Mutating an antibody Fv against a bacterial DUF302 protein

The target was a bacterial DUF302 domain-containing protein. Its binding site was a mostly helical surface, rich in acidic side chains interspersed with nonpolar ones, and took in the nearby amino terminus.

Target sequence: MQYIETSTKSVQEVVDTIKQIAPKYKFGVLNVSNMKEILNSKGFDFKEECQIIDICNPSIANDFLSADIAIACVLPCKITVYTQDNETMIILNSLVQLVDDVNPDLVEVAQNAQEELLKIIDEAK

Starting antibody Fv: VH: EVQLVQSGAEVKKPGASVKVSCKASGYTFTIYWLHWVRQAPGQGLEWIGGILPVNGRTKYRRKFQGRVTMTADTSTSTVYMELSSLRSEDTAVYYCTRLKFLPYEYQGTYWGQGTLVTVSS VL: DVQVTQSPSSLSASVGDRVTITCRSSQSALFIAGYDLLSWYLHKPGKAPQLLIYGASNRESGVPDRFSGSGSGTDFTLTISSLQPEDFATYYCLQRHKLLNTFGQGTKVEIK

Folding the sequences together gives this model.
Amino acid sequence: MQYIETSTKSVQEVVDTIKQIAPKYKFGVLNVSNMKEILNSKGFDFKEECQIIDICNPSIANDFLSADIAIACVLPCKITVYTQDNETMIILNSLVQLVDDVNPDLVEVAQNAQEELLKIIDEAK
Amino acid sequence: EVQLVQSGAEVKKPGASVKVSCKASGYTFTIYWLHWVRQAPGQGLEWIGGILPVNGRTKYRRKFQGRVTMTADTSTSTVYMELSSLRSEDTAVYYCTRLKFLPYEYQGTYWGQGTLVTVSS
Amino acid sequence: DVQVTQSPSSLSASVGDRVTITCRSSQSALFIAGYDLLSWYLHKPGKAPQLLIYGASNRESGVPDRFSGSGSGTDFTLTISSLQPEDFATYYCLQRHKLLNTFGQGTKVEIK
Repeated sequence: MQYIETSTKSVQEVVDTIKQIAPKYKFGVLNVSNMKEILNSKGFDFKEECQIIDICNPSIANDFLSADIAIACVLPCKITVYTQDNETMIILNSLVQLVDDVNPDLVEVAQNAQEELLKIIDEAK
Repeated sequence: EVQLVQSGAEVKKPGASVKVSCKASGYTFTIYWLHWVRQAPGQGLEWIGGILPVNGRTKYRRKFQGRVTMTADTSTSTVYMELSSLRSEDTAVYYCTRLKFLPYEYQGTYWGQGTLVTVSS
Repeated sequence: DVQVTQSPSSLSASVGDRVTITCRSSQSALFIAGYDLLSWYLHKPGKAPQLLIYGASNRESGVPDRFSGSGSGTDFTLTISSLQPEDFATYYCLQRHKLLNTFGQGTKVEIK
């Protein structure tokens, strides 16, 4: 299940706003991959904006990894901000669903993180 | 505010089935387990099972395995519990509930108003 | 299946008494270091169960200070430090293990 929101802000403005808001919810932005820049640097003519934000709450990540290090395969959480039909789109995969597919015992840990990520998105959009 | 609103009381004969609904509101329905708990007259609380609506994953107490089916309708934020091959011992008040075990901020406990199911000849 | 046994099954006590109820499980409730998947509920006839304690020792919001929980692993205790008239009820522990939830059989507390 994916959560999709739209914004009247530019992709870069949403990304910058997420970076500013995330610490309020105890999340840090670990990395941002600018896929348009990466693909253009490799010689492709990619037109759409697409920025992939790797975002992590260290306390929640420690709870996950201490319980089952294999859960790393669905971490860190990713928020993607992209253009589609001249609109800015924000997409997040359900962390609860991703975690349940790997280790169902950890769903409660995922619920808290997912609620906070949705609030970050709602505030940034 | 979070609400769990259940369907009304049912009277059934032995061997029949019953389907009880629980409509949820005020929270992100898809990502929290919704559980069914019953209490027969003069008896303690008994967990029947639960469902995670985002993917329909269910877990049932072994005693009910093969007689209970739980489903979720995400378009109406409603969970259903169907209990088949009813016996007089299945006479109880049935609750839907969110259970709480952990101190995470979004964990909460909420109970439906209960649904009386009576199984009698 | 997990077996969860409460003791005692019933008790009578006076207002002001210290009451102790125990819960023993056949399977560890330990989830992550520092977390036990065990909760305590109060249940009165005609009402939905009320959460008192979660995570073995955390008091739910609005629950009076006289209620406390302790223990870890397989052995847990609910303590009512000074019993009040409104504490007449049946008390249940609830444990989660591997997505299965199990109530103890209950402890009926009667006020003399």

All structures and effects on binding described here were computed by a structure prediction model, not measured in a laboratory. Residues are numbered sequentially along each chain, and antibody positions are labeled heavy or light.

Carrying heavy V54N, the modeled complex appeared less stable than the starting one. The valine, in CDR-H2, had rested against target M1 and Q97. Asparagine stayed against Q97 and formed a hydrogen bond with it, but left M1. The polar bond apparently did not repay the loss of nonpolar contact with methionine.

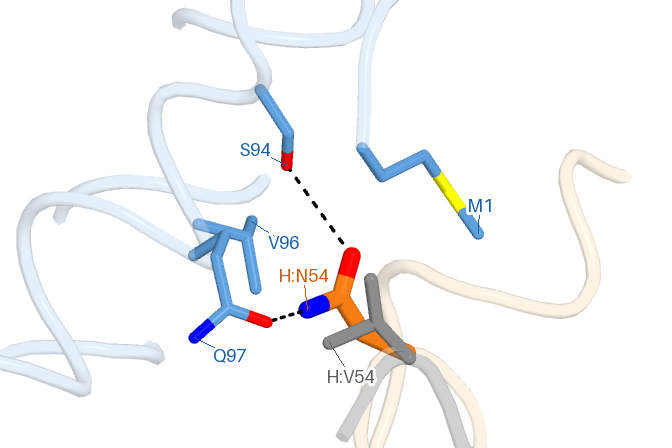
Heavy V54N is shown with the old side chain in gray, the new one in orange, and target M1, S94, V96 and Q97 in blue. Throughout, dashed lines are the polar contacts of just the one model drawn; some don't hold up in repeat predictions, and the text doesn't count them.

When heavy Y32K was modeled, the complex was destabilized. This CDR-H1 tyrosine had lain against target Q111 and E115 and hydrogen-bonded to E115. Lysine kept the Q111 contact and formed a salt bridge with E115, but heavy T28 lost its bond to E115, and heavy Y104 and E105 lost contacts with target N112. A flexible charged chain seemed a poor substitute for a ring that supplied both surface and a hydroxyl.

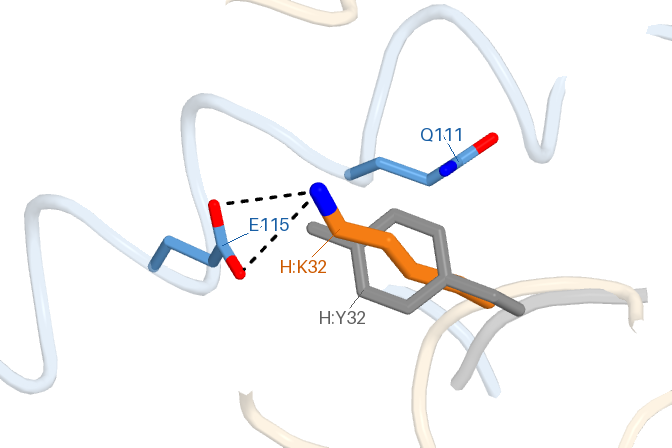
Heavy Y32K is shown beside target Q111 and E115.

Predicted affinity following heavy Y106R was probably lower. The CDR-H3 tyrosine had spanned target N112, E115, E116 and K119, hydrogen-bonding to the last. Arginine touched N112 and paired with E116, while neighboring heavy residues lost contacts with target E108 and N112. A positive charge near target K119 may have offset the new salt bridge.

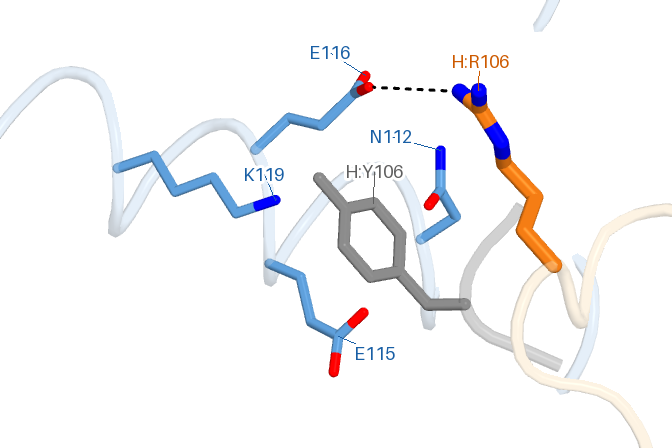
Heavy Y106R is shown with target N112, E115, E116 and K119.

Against the target, the light R96K mutant was predicted to perform better than the starting design, and it became the best design so far. In CDR-L3, arginine had made a salt bridge with target E108, leaned against that residue and hydrogen-bonded to the backbone of target D105. Lysine retained only the salt bridge, so the contacts did not explain the gain.

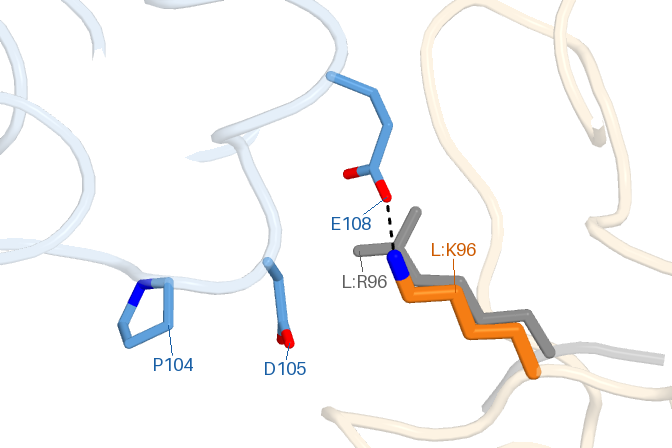
Light R96K is shown near target P104, D105 and E108.

Heavy V54S yielded a binder expected to grip the target far less firmly than the best design so far. Where valine had met target M1 and Q97, serine only grazed Q97, and heavy L102 lost contact with target E108. As with asparagine, a polar replacement gave up M1, suggesting that this position needed nonpolar surface.

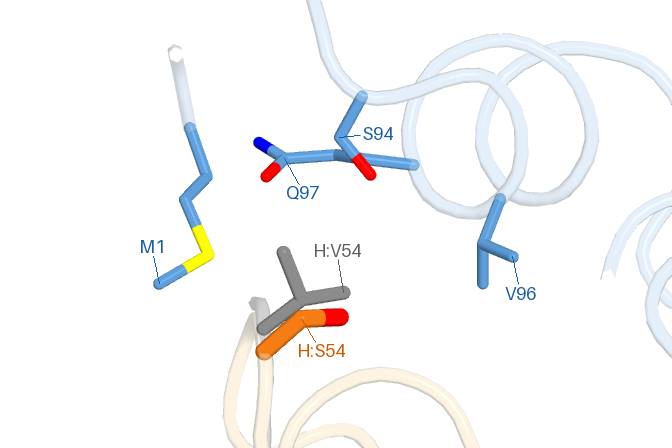
Heavy V54S is shown with target M1, S94, V96 and Q97.

Carrying heavy T28L and Y106D, the modeled complex appeared about as stable as that of the best design so far, and neither mutation was kept. In CDR-H1, leucine exchanged threonine's hydrogen bond to target E115 for contact with E115 and L118. Aspartate replaced tyrosine's broad coverage with a salt bridge to target K119, but sat near the like charges of target E115 and E116. Gains and losses may have canceled, although the two mutations could not be judged separately.

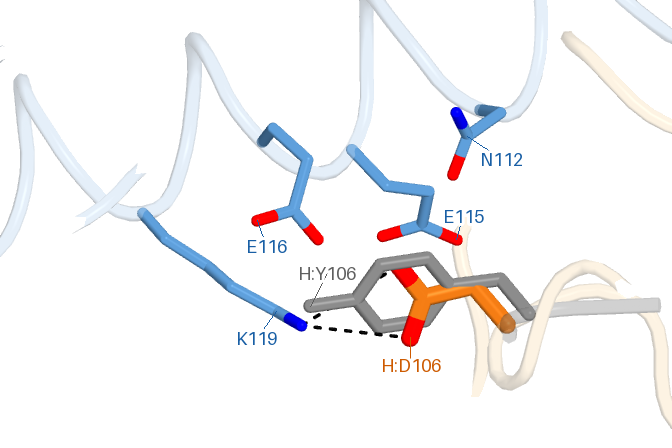
Heavy Y106D is shown among target N112, E115, E116 and K119.

When heavy E105Q was modeled, stability was essentially unaffected, and glutamate stayed. This CDR-H3 residue had bonded to target N112 through its backbone while holding a negative charge near target E116. Glutamine removed that charge and touched target E108 instead, and the backbone of heavy Y104 took up a bond to N112. Any relief of repulsion was perhaps balanced by the packing that heavy Y104 and Y106 lost.

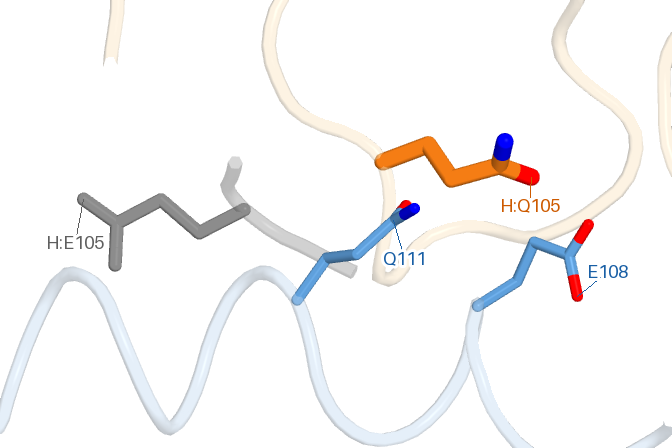
Heavy E105Q is shown near target E108 and Q111, with the old binder laid onto the new pose.

Computed affinity following heavy Y104V turned out far lower. From CDR-H3, tyrosine had hydrogen-bonded to target D63 and lain along E108, V109 and N112. Valine reached only N112. The size of the loss suggested that the ring's reach, its polar tip or both mattered here, and a short branched side chain offered neither.

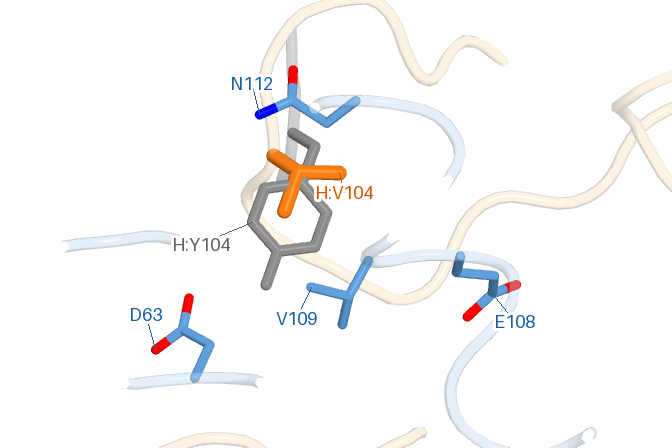
Heavy Y104V is shown with target D63, E108, V109 and N112.

Against the target, the mutant with heavy Y32R and Q107D performed far worse in the predictions than the best design so far. Arginine still touched target Q111 and bonded to N112, but gave up tyrosine's contacts with E115. In CDR-H3, aspartate lost glutamine's hydrogen bond to target Q111 and found no lasting partner on this acidic surface. The result was consistent with a need for the ring at heavy 32, though either mutation could have been responsible.

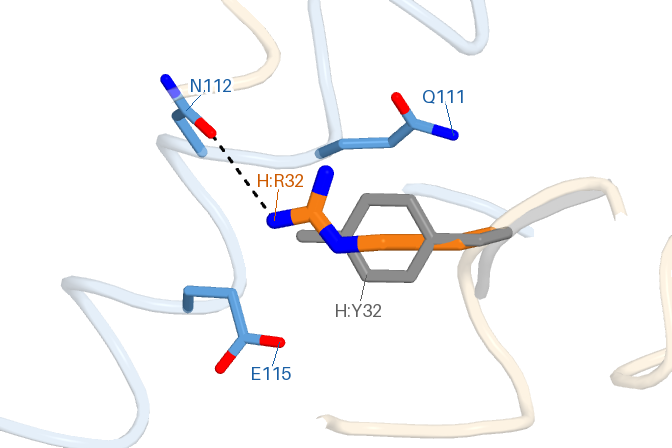
Heavy Y32R is shown beside target Q111, N112 and E115.

Heavy T30D with light N101D yielded a binder predicted to grip about as firmly as the best design so far, and neither was carried forward. At heavy 30, in CDR-H1, aspartate reproduced threonine's contact with target M1 and hydrogen bond to Y3. Light 101, in CDR-L3, had no persistent target contact in either form. The unchanged contacts fitted the neutral result.

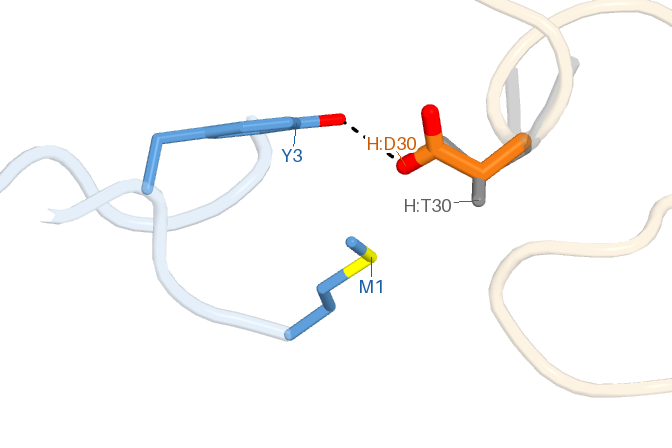
Heavy T30D is shown with target M1 and Y3.

Carrying heavy W33I, the modeled complex appeared more stable, and the mutation joined light R96K in the best design so far. The CDR-H1 tryptophan had merely brushed target V107 and Q111, and isoleucine touched these and E108 just as lightly. Heavy N55 gained contact with target Q97, while heavy R57 and L102 lost packing against target D100 and E108, respectively. The smaller side chain may have let the loops settle, but the contacts gave no clear explanation.

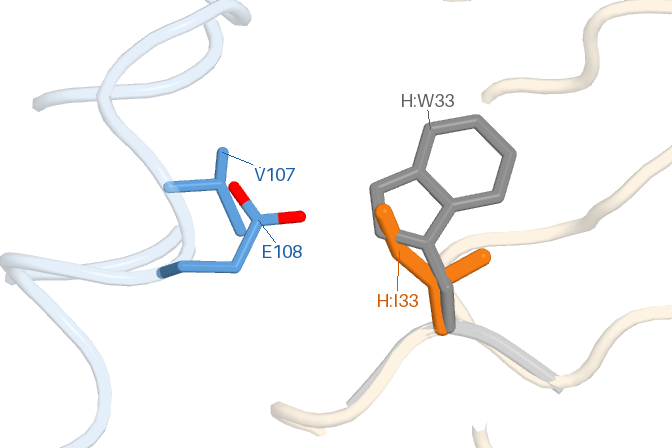
Heavy W33I is shown near target V107 and E108.

When light I32K was modeled on this new background, the complex was destabilized. The CDR-L1 isoleucine, which by then lay against target D105 and L106, gave way to a lysine paired with target D63. Light F31 gained contacts with target L106 and V109, while light L30 lost target D105. Nonpolar packing at light 32 seemed worth more than a salt bridge, whose partners must shed water to meet.

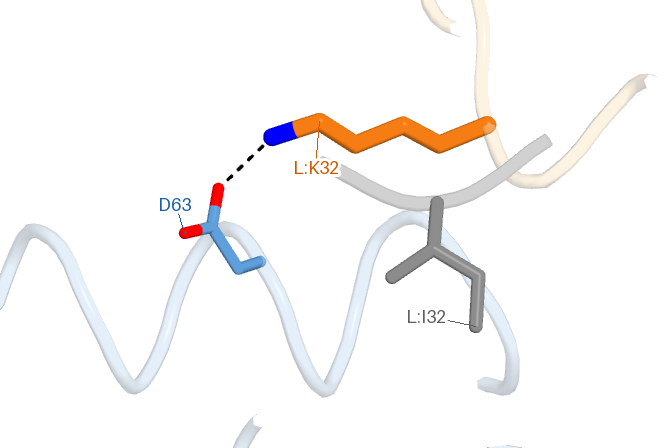
Light I32K is shown near target D63, with the old binder laid onto the new pose.

Predicted affinity following heavy Y106N was about unchanged, and tyrosine was retained. Asparagine made a hydrogen bond to target N112, whereas tyrosine had also engaged E115, E116 and K119. Heavy E105 also ceased to crowd the like charge of target E116, which may have compensated. Despite its extensive contacts, this ring appeared dispensable.

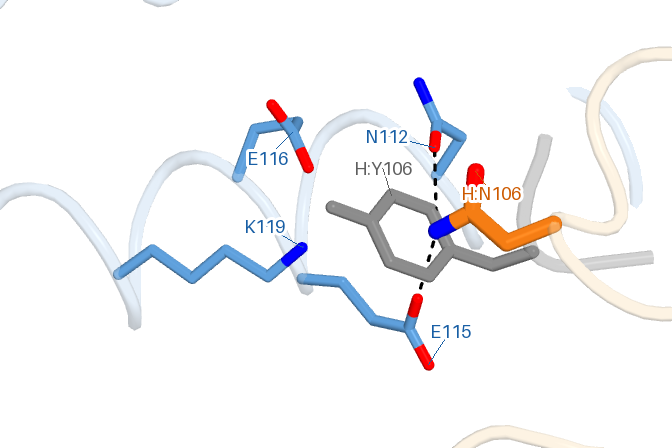
Heavy Y106N is shown with target N112, E115, E116 and K119.

Against the target, the mutant with heavy V54P and T109E was predicted to perform better than the best design so far, and both mutations were kept. Proline preserved valine's nonpolar contact with target M1, released Q97 and may have stiffened CDR-H2. Heavy 109, in CDR-H3, made no sustained target contact before or after. Elsewhere, heavy I33 settled against target V107, and heavy F101 and L102 against target E108, while heavy T28, I31 and Y104 each gave up some contact. Neither mutation could be credited alone.

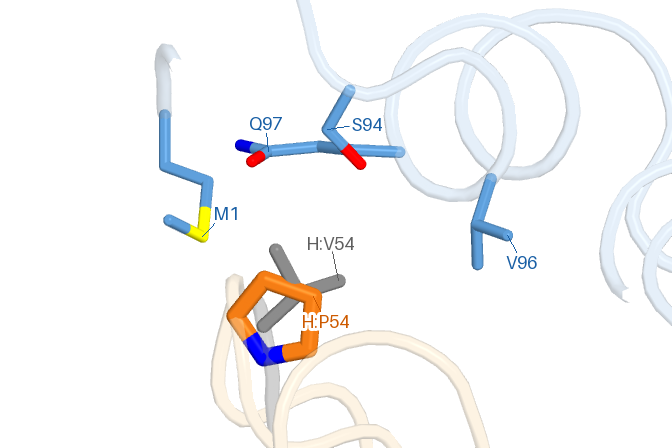
Heavy V54P is shown with target M1, S94, V96 and Q97.

The best design overall combined light R96K with heavy W33I, V54P and T109E. It was predicted to bind far better than the starting antibody, and its interface was modeled with confidence.

Final sequence: VH: EVQLVQSGAEVKKPGASVKVSCKASGYTFTIYILHWVRQAPGQGLEWIGGILPPNGRTKYRRKFQGRVTMTADTSTSTVYMELSSLRSEDTAVYYCTRLKFLPYEYQGEYWGQGTLVTVSS VL: DVQVTQSPSSLSASVGDRVTITCRSSQSALFIAGYDLLSWYLHKPGKAPQLLIYGASNRESGVPDRFSGSGSGTDFTLTISSLQPEDFATYYCLQKHKLLNTFGQGTKVEIK

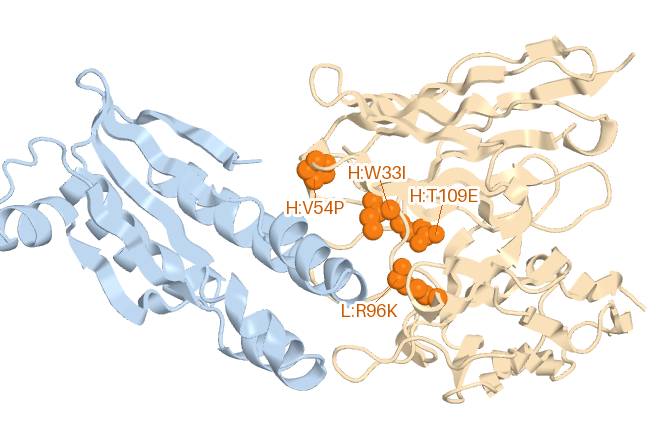
The final complex is shown with the target in pale blue, the binder in pale orange and the side chains that differ from the start as orange spheres.

Taken together, the predictions favored tyrosine at heavy 32, against target Q111 and E115, and at heavy 104, reaching target D63 across V109 and N112. They favored nonpolar side chains at heavy 54, against target M1, and at light 32, near target L106, along with isoleucine over tryptophan at heavy 33. Positive partners for target D100 and E108 persisted at heavy 57 and light 96, with lysine preferred to arginine at the latter. Heavy 30, 105 and 106 tolerated some polar replacements, though arginine at heavy 106 was probably unfavorable. The changes to avoid were small polar residues at heavy 54, a short side chain at heavy 104, and positive charges in place of packing residues at heavy 32 or light 32, even on so acidic a surface.